Mutations in an antibody Fv against a colicin D immunity domain protein

The target was a colicin D immunity protein domain-containing protein from Nocardiaceae, possibly a single domain of it.

Target sequence: MTKHQISVEAMLSQYRELIEAFVQEEISADDFETNFIRIFTNDKSQMPGSEFIILENLFFDVGDYVSDPVLRDSPEDLSGEQLRERAAVTYSKLFGLE

Starting Fv: VH: QVQLQQSDAELVKPGASVKISCKASGYTLTKKALHWVKQKPEQGLEWIGYIDPKYDVIKYNEKFKGKATLTADKSSSTAYMQLNSLTSEDSAVYFCKMHKPGYWGQGTTLTVSS VL: DIVMTQSQKFMSTSLGNRVSVTCKASQNIEDNLAWFQQKPGQSPKTLIYSASNRHSGVPDRFTGSGSGTDFTLTINNVQSEDLAEYFCQQYYVPPYTFGGGTKLEIK

Backbone model:
Amino acid sequence: MTKHQISVEAMLSQYRELIEAFVQEEISADDFETNFIRIFTNDKSQMPGSEFIILENLFFDVGDYVSDPVLRDSPEDLSGEQLRERAAVTYSKLFGLE
Amino acid sequence: QVQLQQSDAELVKPGASVKISCKASGYTLTKKALHWVKQKPEQGLEWIGYIDPKYDVIKYNEKFKGKATLTADKSSSTAYMQLNSLTSEDSAVYFCKMHKPGYWGQGTTLTVSS
Amino acid sequence: DIVMTQSQKFMSTSLGNRVSVTCKASQNIEDNLAWFQQKPGQSPKTLIYSASNRHSGVPDRFTGSGSGTDFTLTINNVQSEDLAEYFCQQYYVPPYTFGGGTKLEIK
């Protein structure tokens, strides 16, 4: 593996279990939001590239998540199930090609 | 209807600082990240960075670290970009842009002249 | 930094024609490319994202194609309101860089 690939794997290793647990319905969307944001905002190993963009796009999807259905007032707002679908696509892009 | 209203054009001297505002209306500022973009006359656009007021996340293009400072005031639904130590290279039109949906502010023209 | 090159700064066409604006990336960016339209005196407007997906409300005469390093925005049946400058942007790797622009004129 190249130095870049090793650094990308270090970055991705912080997210794999969390995203997988959310996709498999082992944690709630609220728990996913809290833990994903904590990791993303404290991530010292972020590496430029398509993998980071995939994670950053999920960060923006988390930003669109609105837990209370009554407060969803925009077509861009996501339910917990819609966020899970976005996380599943993310998981496939990052980890599902093996 | 969602609108991003930017502050008026600025004419400033080299070495000064300026703070450009971007006020969201018809929309809650803290719901979406905002990007800032620089456009010089007859040139392309440059990405400066984004601020996400919901999660207090700020990301800068390395070129603009130390030049630009992004902030937001949630109570007034206004985002700000401060530019420091101005030179003629900072003369440009500056846009704020919502991450999603892709609404743009009308632009703020900054002229730095001696 | 990834350099985005739009080799044609100016293009001229007639109403109803088909025109193609090209954009080249200095390295593989997969499909992480957007196209923007900027009319004189106005702010940019998003046309295309992910190389080929039209943004909401964009007429279907605008199409995007390409992947990797070579990208094309095609405008079919050019209308008078298409008089604008067109920019590509990569969002593969920060800083998210833009092409230099292509000004489309209607003669």

The site comprised a helical surface, where hydrophobic I37, I53, F59 and F60 lay among acidic E33, E56 and D64, and an acidic loop spanning D73 to D77. Binder residues are labelled VH or VL and numbered sequentially along each chain, and unlabelled residues belong to the target. Nothing was measured experimentally; all structures and binding effects were computational predictions.

1. The first design combined VH H99V + VL Y92W. In the starting Fv, VH H99 rested against F60 and VL Y92 against I53. Computationally, the variant bound very unfavorably compared with the start, which was retained. No reliable bound structure emerged, so the loss could not be traced to a contact or to either mutation.

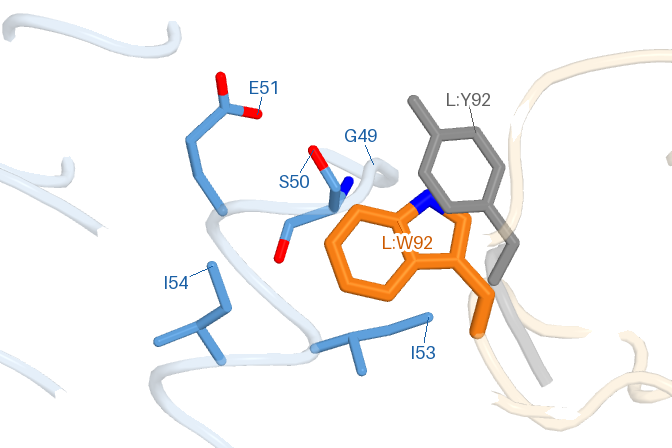
VL Y92W overlaid on the earlier pose near G49, S50, E51, I53 and I54, with the old side chain gray, the new one orange and target residues blue. Only one of the repeated predictions is pictured each time, with dashes for its possible hydrogen bonds; the text goes by what most predictions agree on, which may be fewer bonds.

2. VL E30S replaced a CDR-L1 glutamate that had no stable contact with the target. Introducing it left predicted affinity about the same, and it was not adopted. The serine made no stable contact either, suggesting that little depended on this side chain.

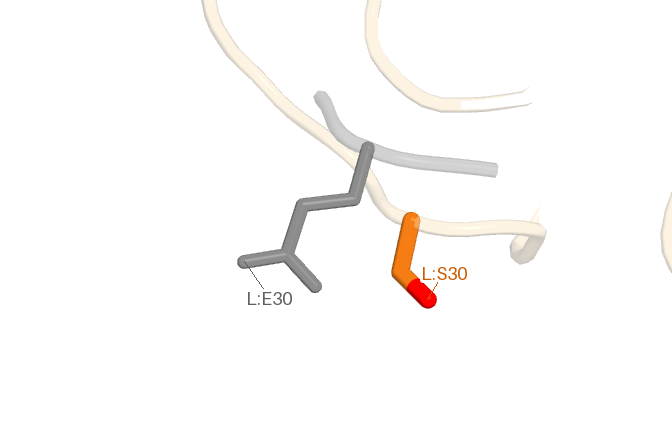
VL E30S, with the old binder overlaid on the new pose and no target residue close enough to draw.

3. In VH D52F + VL V93A, the original aspartate lay against F59 and the valine only grazed I53. The variant was predicted to bind tighter than the start and became the best design so far. VH F52 packed against F59, F60 and G63, VL A93 settled against I53, and VH K100 no longer lay near the like-charged R86. An aromatic ring probably suited this nonpolar patch better than a carboxylate, and the smaller alanine may have allowed a closer fit, but neither mutation was tested alone.

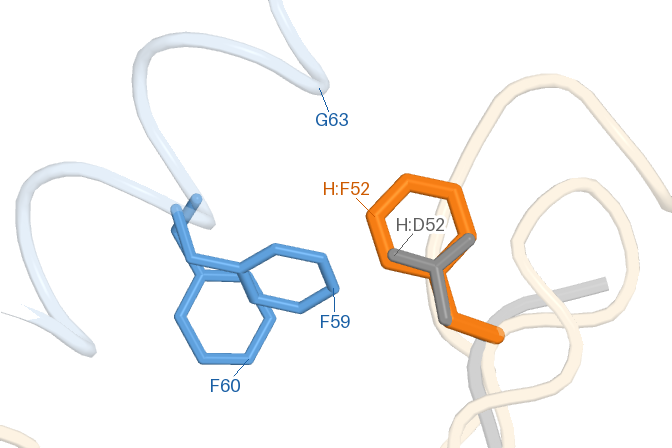
VH D52F with target F59, F60 and G63.

4. VH K100N + VL N32K changed a CDR-H3 lysine lying against E76 and a CDR-L1 asparagine without stable contacts. Predicted affinity came out far ahead of the best design so far, and both mutations were carried forward. VH N100 hydrogen-bonded to D64 and S74 and packed against D64 and E76. VL Y92 gained a backbone hydrogen bond to N57, while VH K32 lost its salt bridge to D64. The short amide plausibly fitted the acidic loop better than lysine had. VL K32 sat near the like-charged R86, which offered no obvious benefit, although the two contributions were not separated.

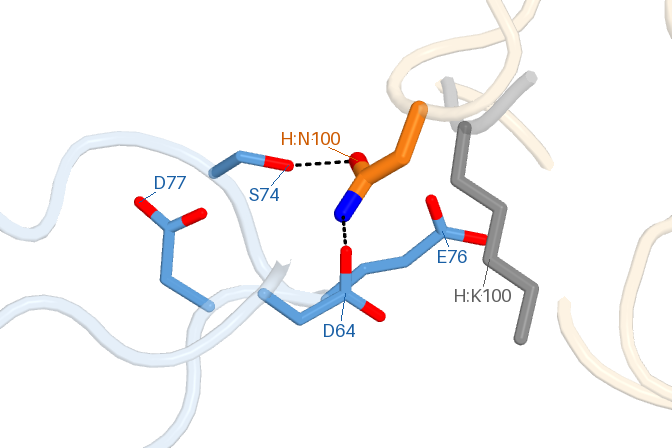
VH K100N with target D64, S74, E76 and D77.

5. The next design was VH L34M + VH F52H. The leucine had no stable target contact, and the phenylalanine lay against F59 and G63. Predicted affinity was lowered, and the pair was dropped. VH H52 kept F59 but lost G63, VH M34 made no stable contact, and VH K32 regained its salt bridge to D64. A smaller, more polar ring may have covered the patch less well, though an indirect effect of the methionine remained possible.

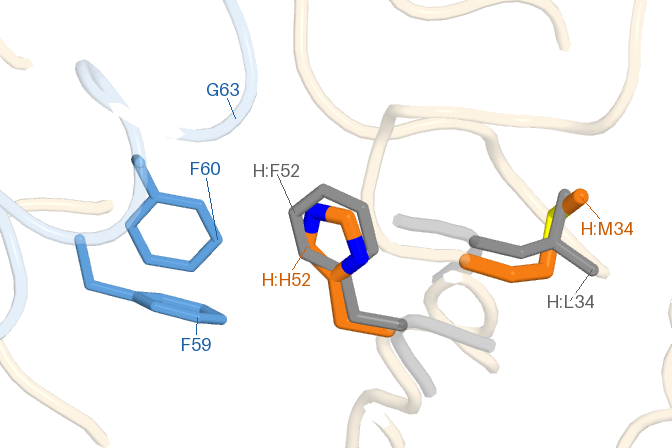
VH F52H and VH L34M with target F59, F60 and G63.

6. VH V57F + VL A93S altered small side chains that touched F59 and I53, respectively. In the model, this binder bound unfavorably compared with the best design so far and was set aside. VH F57 reached F40 and T41 as well as F59, but VL S93 lost I53. The hydrogen bonds from VH N100 to D64 and S74 and from the VL Y92 backbone to N57 disappeared, while VH K32 again paired with D64. The bulky ring may have shifted the Fv, or serine may have been too polar for I53.

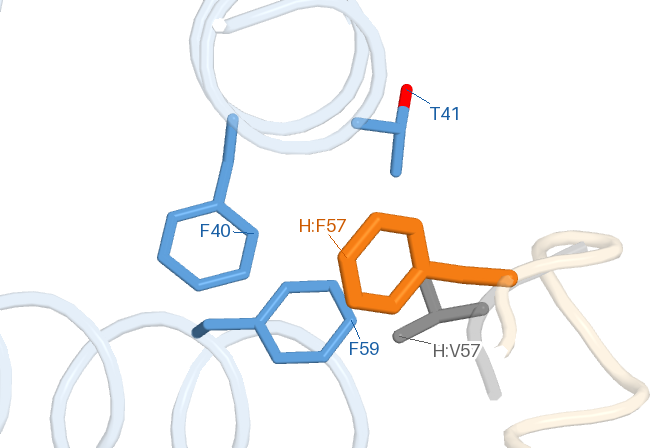
VH V57F with target F40, T41 and F59.

7. VH Y55L + VL Y92L replaced two tyrosines. VH Y55 hydrogen-bonded to E33 and packed against I37, F59 and G63, while VL Y92 touched I53 and bonded to N57 through its backbone. Introducing the leucines sharply lowered predicted affinity, and they were discarded. The complex could not be modelled with confidence. Leucine lacks both the ring and the hydroxyl of tyrosine, but the cost at each position was unresolved.

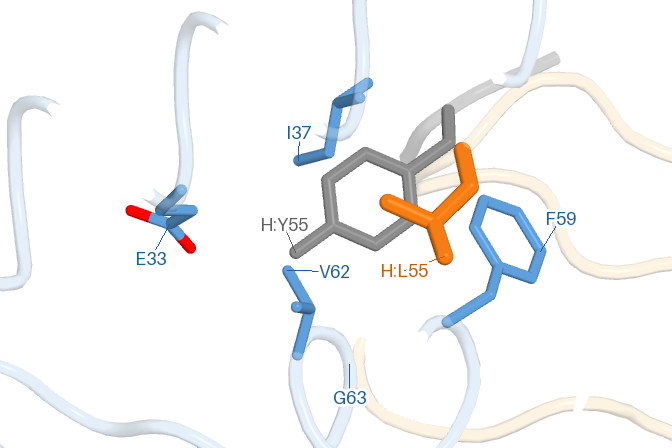
VH Y55L with target E33, I37, F59, V62 and G63.

8. VL Y92N changed only the tyrosine beside I53 and N57. The variant was predicted to bind more weakly than the best design so far and was not kept. VL N92 preserved the backbone hydrogen bond to N57 but lost the packing against I53. VL K32 now touched N57 and no longer lay near R86. The tyrosine ring therefore seemed to supply nonpolar contact that a small amide could not.

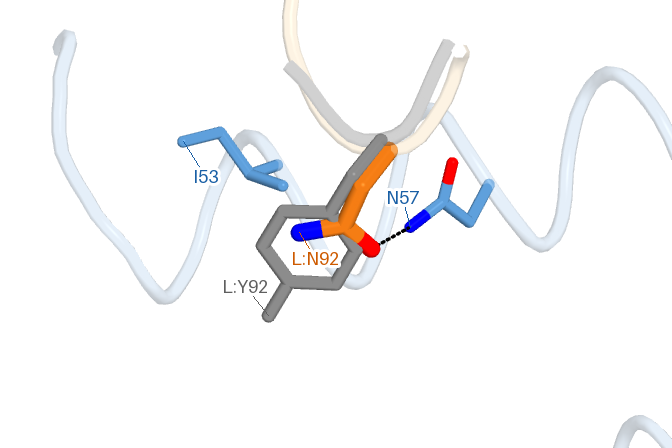
VL Y92N with target I53 and N57.

9. VH Y50L + VH Y55N replaced the CDR-H2 tyrosines that hydrogen-bonded to E56 and E33, respectively. The former also packed against F59 and F60, and the latter against I37, F59 and G63. Computed affinity came out far behind, leaving the best design so far unchanged. VH L50 touched only F60, VH N55 touched I37, T41 and F59, and neither bonded to a glutamate. Tyrosine probably suited these positions because it could cover nonpolar surface while reaching a carboxylate with its hydroxyl.

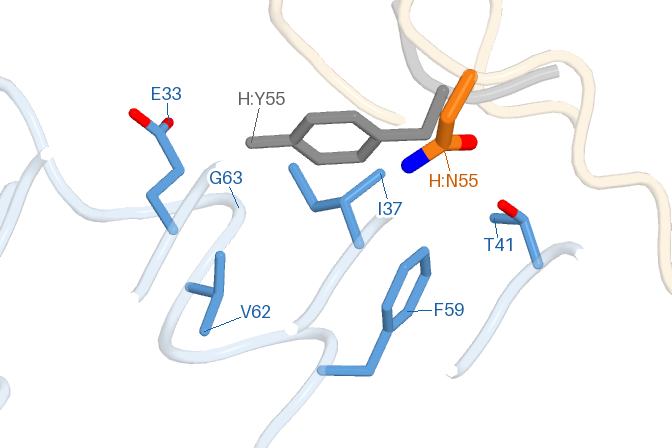
VH Y55N with target E33, I37, T41, F59, V62 and G63.

10. VH V57I added a methylene group to the valine resting on F59. Relative to the best design so far, predicted affinity was lowered, and valine was retained. VH I57 also reached F40 and T41, and VH K31 formed a salt bridge with D73, but the VL Y92 backbone bond to N57 was lost. That bond had also vanished in the design carrying VH V57F, suggesting that extra bulk here disturbed the fit elsewhere.

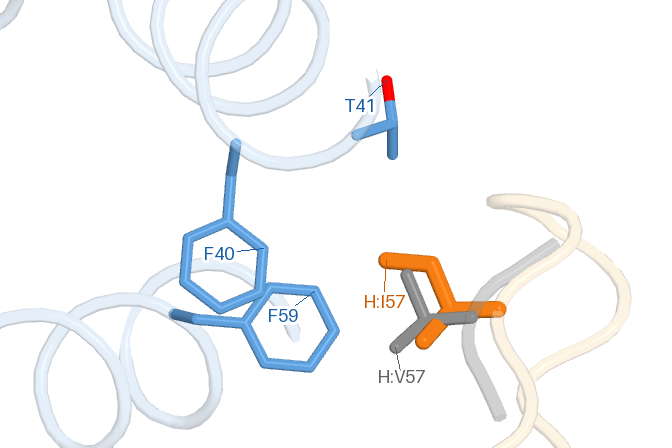
VH V57I with target F40, T41 and F59.

11. VH Y55K placed a positive charge where tyrosine had bonded to E33 and lain against I37, F59 and G63. Computationally, the variant bound far less favorably than the best design so far and was rejected. It gave no dependable bound structure. Although lysine could in principle pair with E33, this single mutation, in line with the leucine and asparagine designs, pointed to a need for the tyrosine's shape and chemistry.

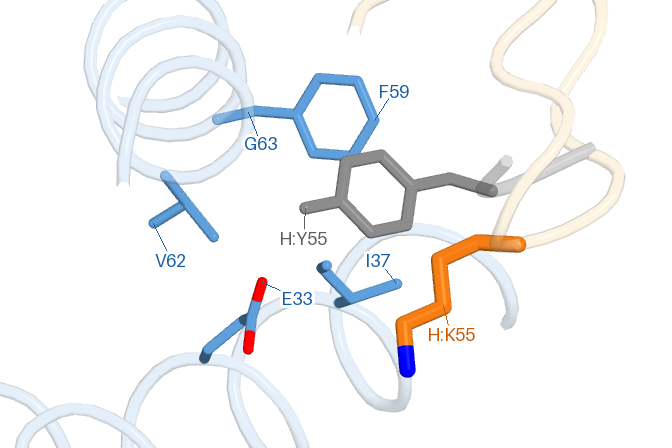
VH Y55K with target E33, I37, F59, V62 and G63.

12. VH K59E reversed the charge of a residue that only brushed target F52 and E56. The mutation kept predicted affinity roughly level and was not carried forward. VH E59 lay near the like-charged E56 without evident cost, perhaps because the position was peripheral and exposed to solvent.

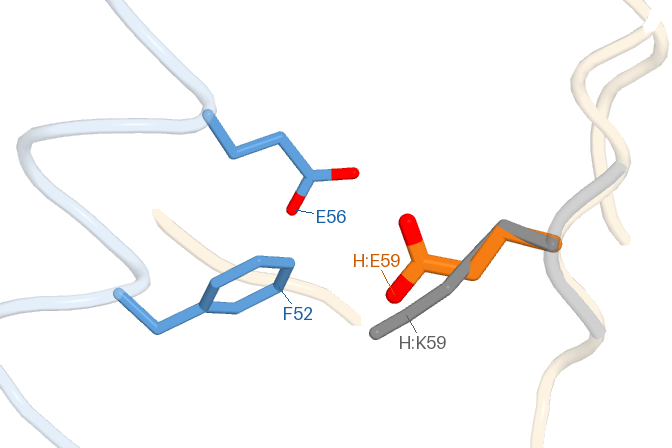
VH K59E with target F52 and E56.

13. VH T28D changed a CDR-H1 threonine that had no lasting contact with the target. The variant was predicted to bind tighter and became the best design so far. The aspartate made no lasting contact either, so the contacts did not explain the gain.

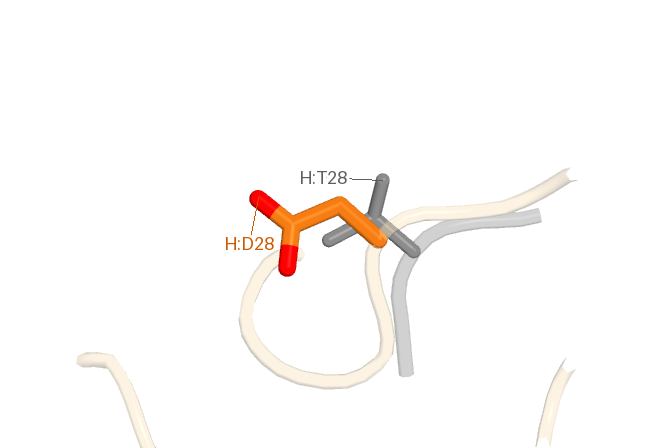
VH T28D, with no target residue close enough to draw.

14. In VH Y50F + VH N100Y, the original tyrosine bonded to E56 and packed against F59 and F60. The asparagine by then bonded to D64, S74 and D77 and lay against D64 and E76. Predicted affinity came out behind the best design so far, and the pair was dropped. VH F50 kept its packing but lost the bond to E56, and VH Y100 merely grazed E76. VH K32 exchanged its salt bridge to D77 for bridges to D64 and E76, VH P101 left S74, and VL Y49 left E76. Either the missing hydroxyl or a ring too large for the loop could have been responsible.

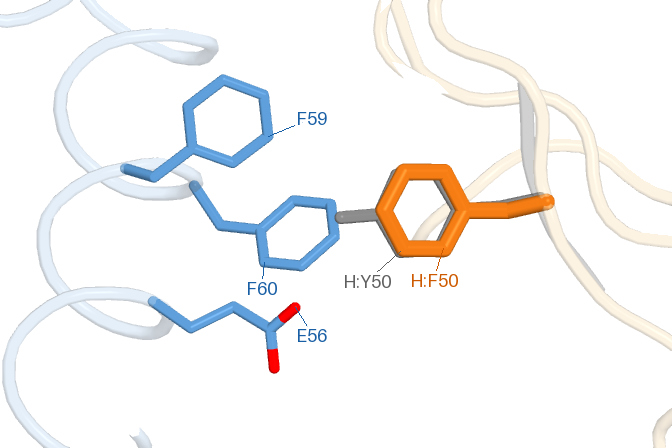
VH Y50F with target E56, F59 and F60.

15. VL I29V + VL Y91E changed an isoleucine without stable contacts and a tyrosine at the fringe of N57. Predicted affinity was neither appreciably raised nor lowered, and the mutations were not adopted. VL V29 stayed clear of the target and VL E91 only skimmed N57, while VH P101 lost contact with S74. Both mutated positions appeared marginal to the interface.

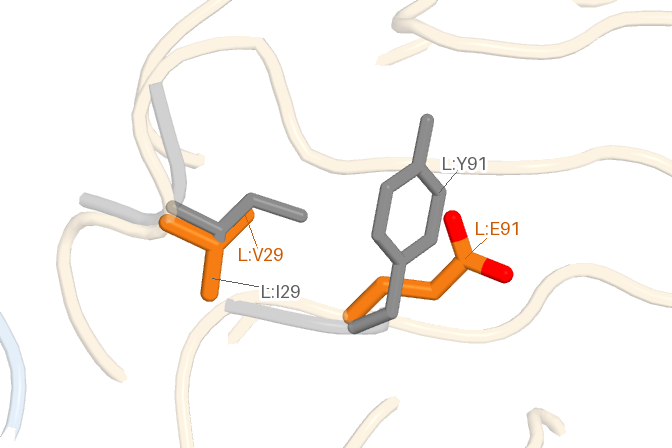
VL Y91E and VL I29V, with no target residue close enough to draw.

16. VH H99R + VL Y92S replaced the histidine against F60 and the tyrosine beside I53 and N57. In the model, the variant bound much less favorably than the best design so far and was discarded. VH R99 formed salt bridges with D64 and E76 but left F60, and VL S92 kept the backbone bond to N57 but left I53. The new charge pairs apparently did not make up for the lost packing, although the arginine's own effect was not isolated.

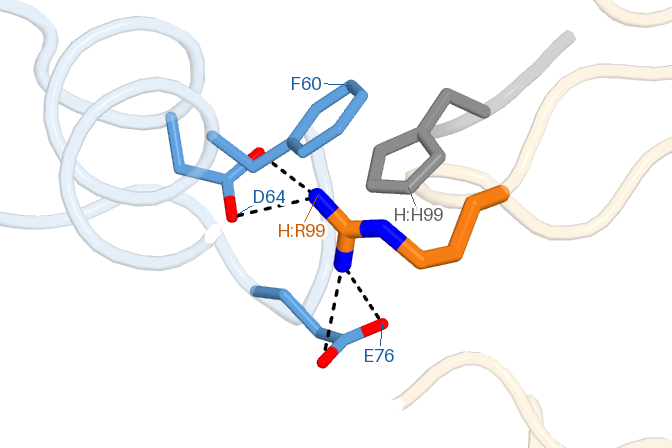
VH H99R with target F60, D64 and E76.

The best design overall was design 13, carrying VH T28D + VH D52F + VH K100N + VL N32K + VL V93A. It had a confidently modelled interface and was predicted to bind far better than the start.

Final Fv: VH: QVQLQQSDAELVKPGASVKISCKASGYDLTKKALHWVKQKPEQGLEWIGYIFPKYDVIKYNEKFKGKATLTADKSSSTAYMQLNSLTSEDSAVYFCKMHNPGYWGQGTTLTVSS VL: DIVMTQSQKFMSTSLGNRVSVTCKASQNIEDKLAWFQQKPGQSPKTLIYSASNRHSGVPDRFTGSGSGTDFTLTINNVQSEDLAEYFCQQYYAPPYTFGGGTKLEIK

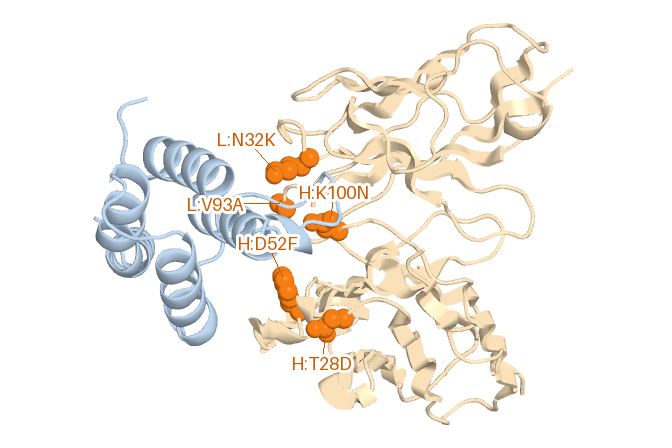
The final complex, with the target pale blue, the binder pale orange and side chains that differ from the start shown as orange spheres.

Overall, the predictions favored ring side chains over the patch around F59 and F60: phenylalanine at VH 52, histidine at VH 99, and tyrosines at VH 50 and VH 55 that also bonded to E56 and E33. At I53 they favored tyrosine at VL 92 with a small alanine at VL 93, and at the acidic loop a compact hydrogen-bonding asparagine at VH 100. Support was most direct for VH Y55 and VL Y92, where single replacements lowered predicted affinity, whereas the other preferences rested on paired mutations. Aspartate at VH 28 was favored for no evident reason. The predictions argued against enlarging VH V57, removing the interface tyrosines, or giving up close packing for charge, even on this acidic surface.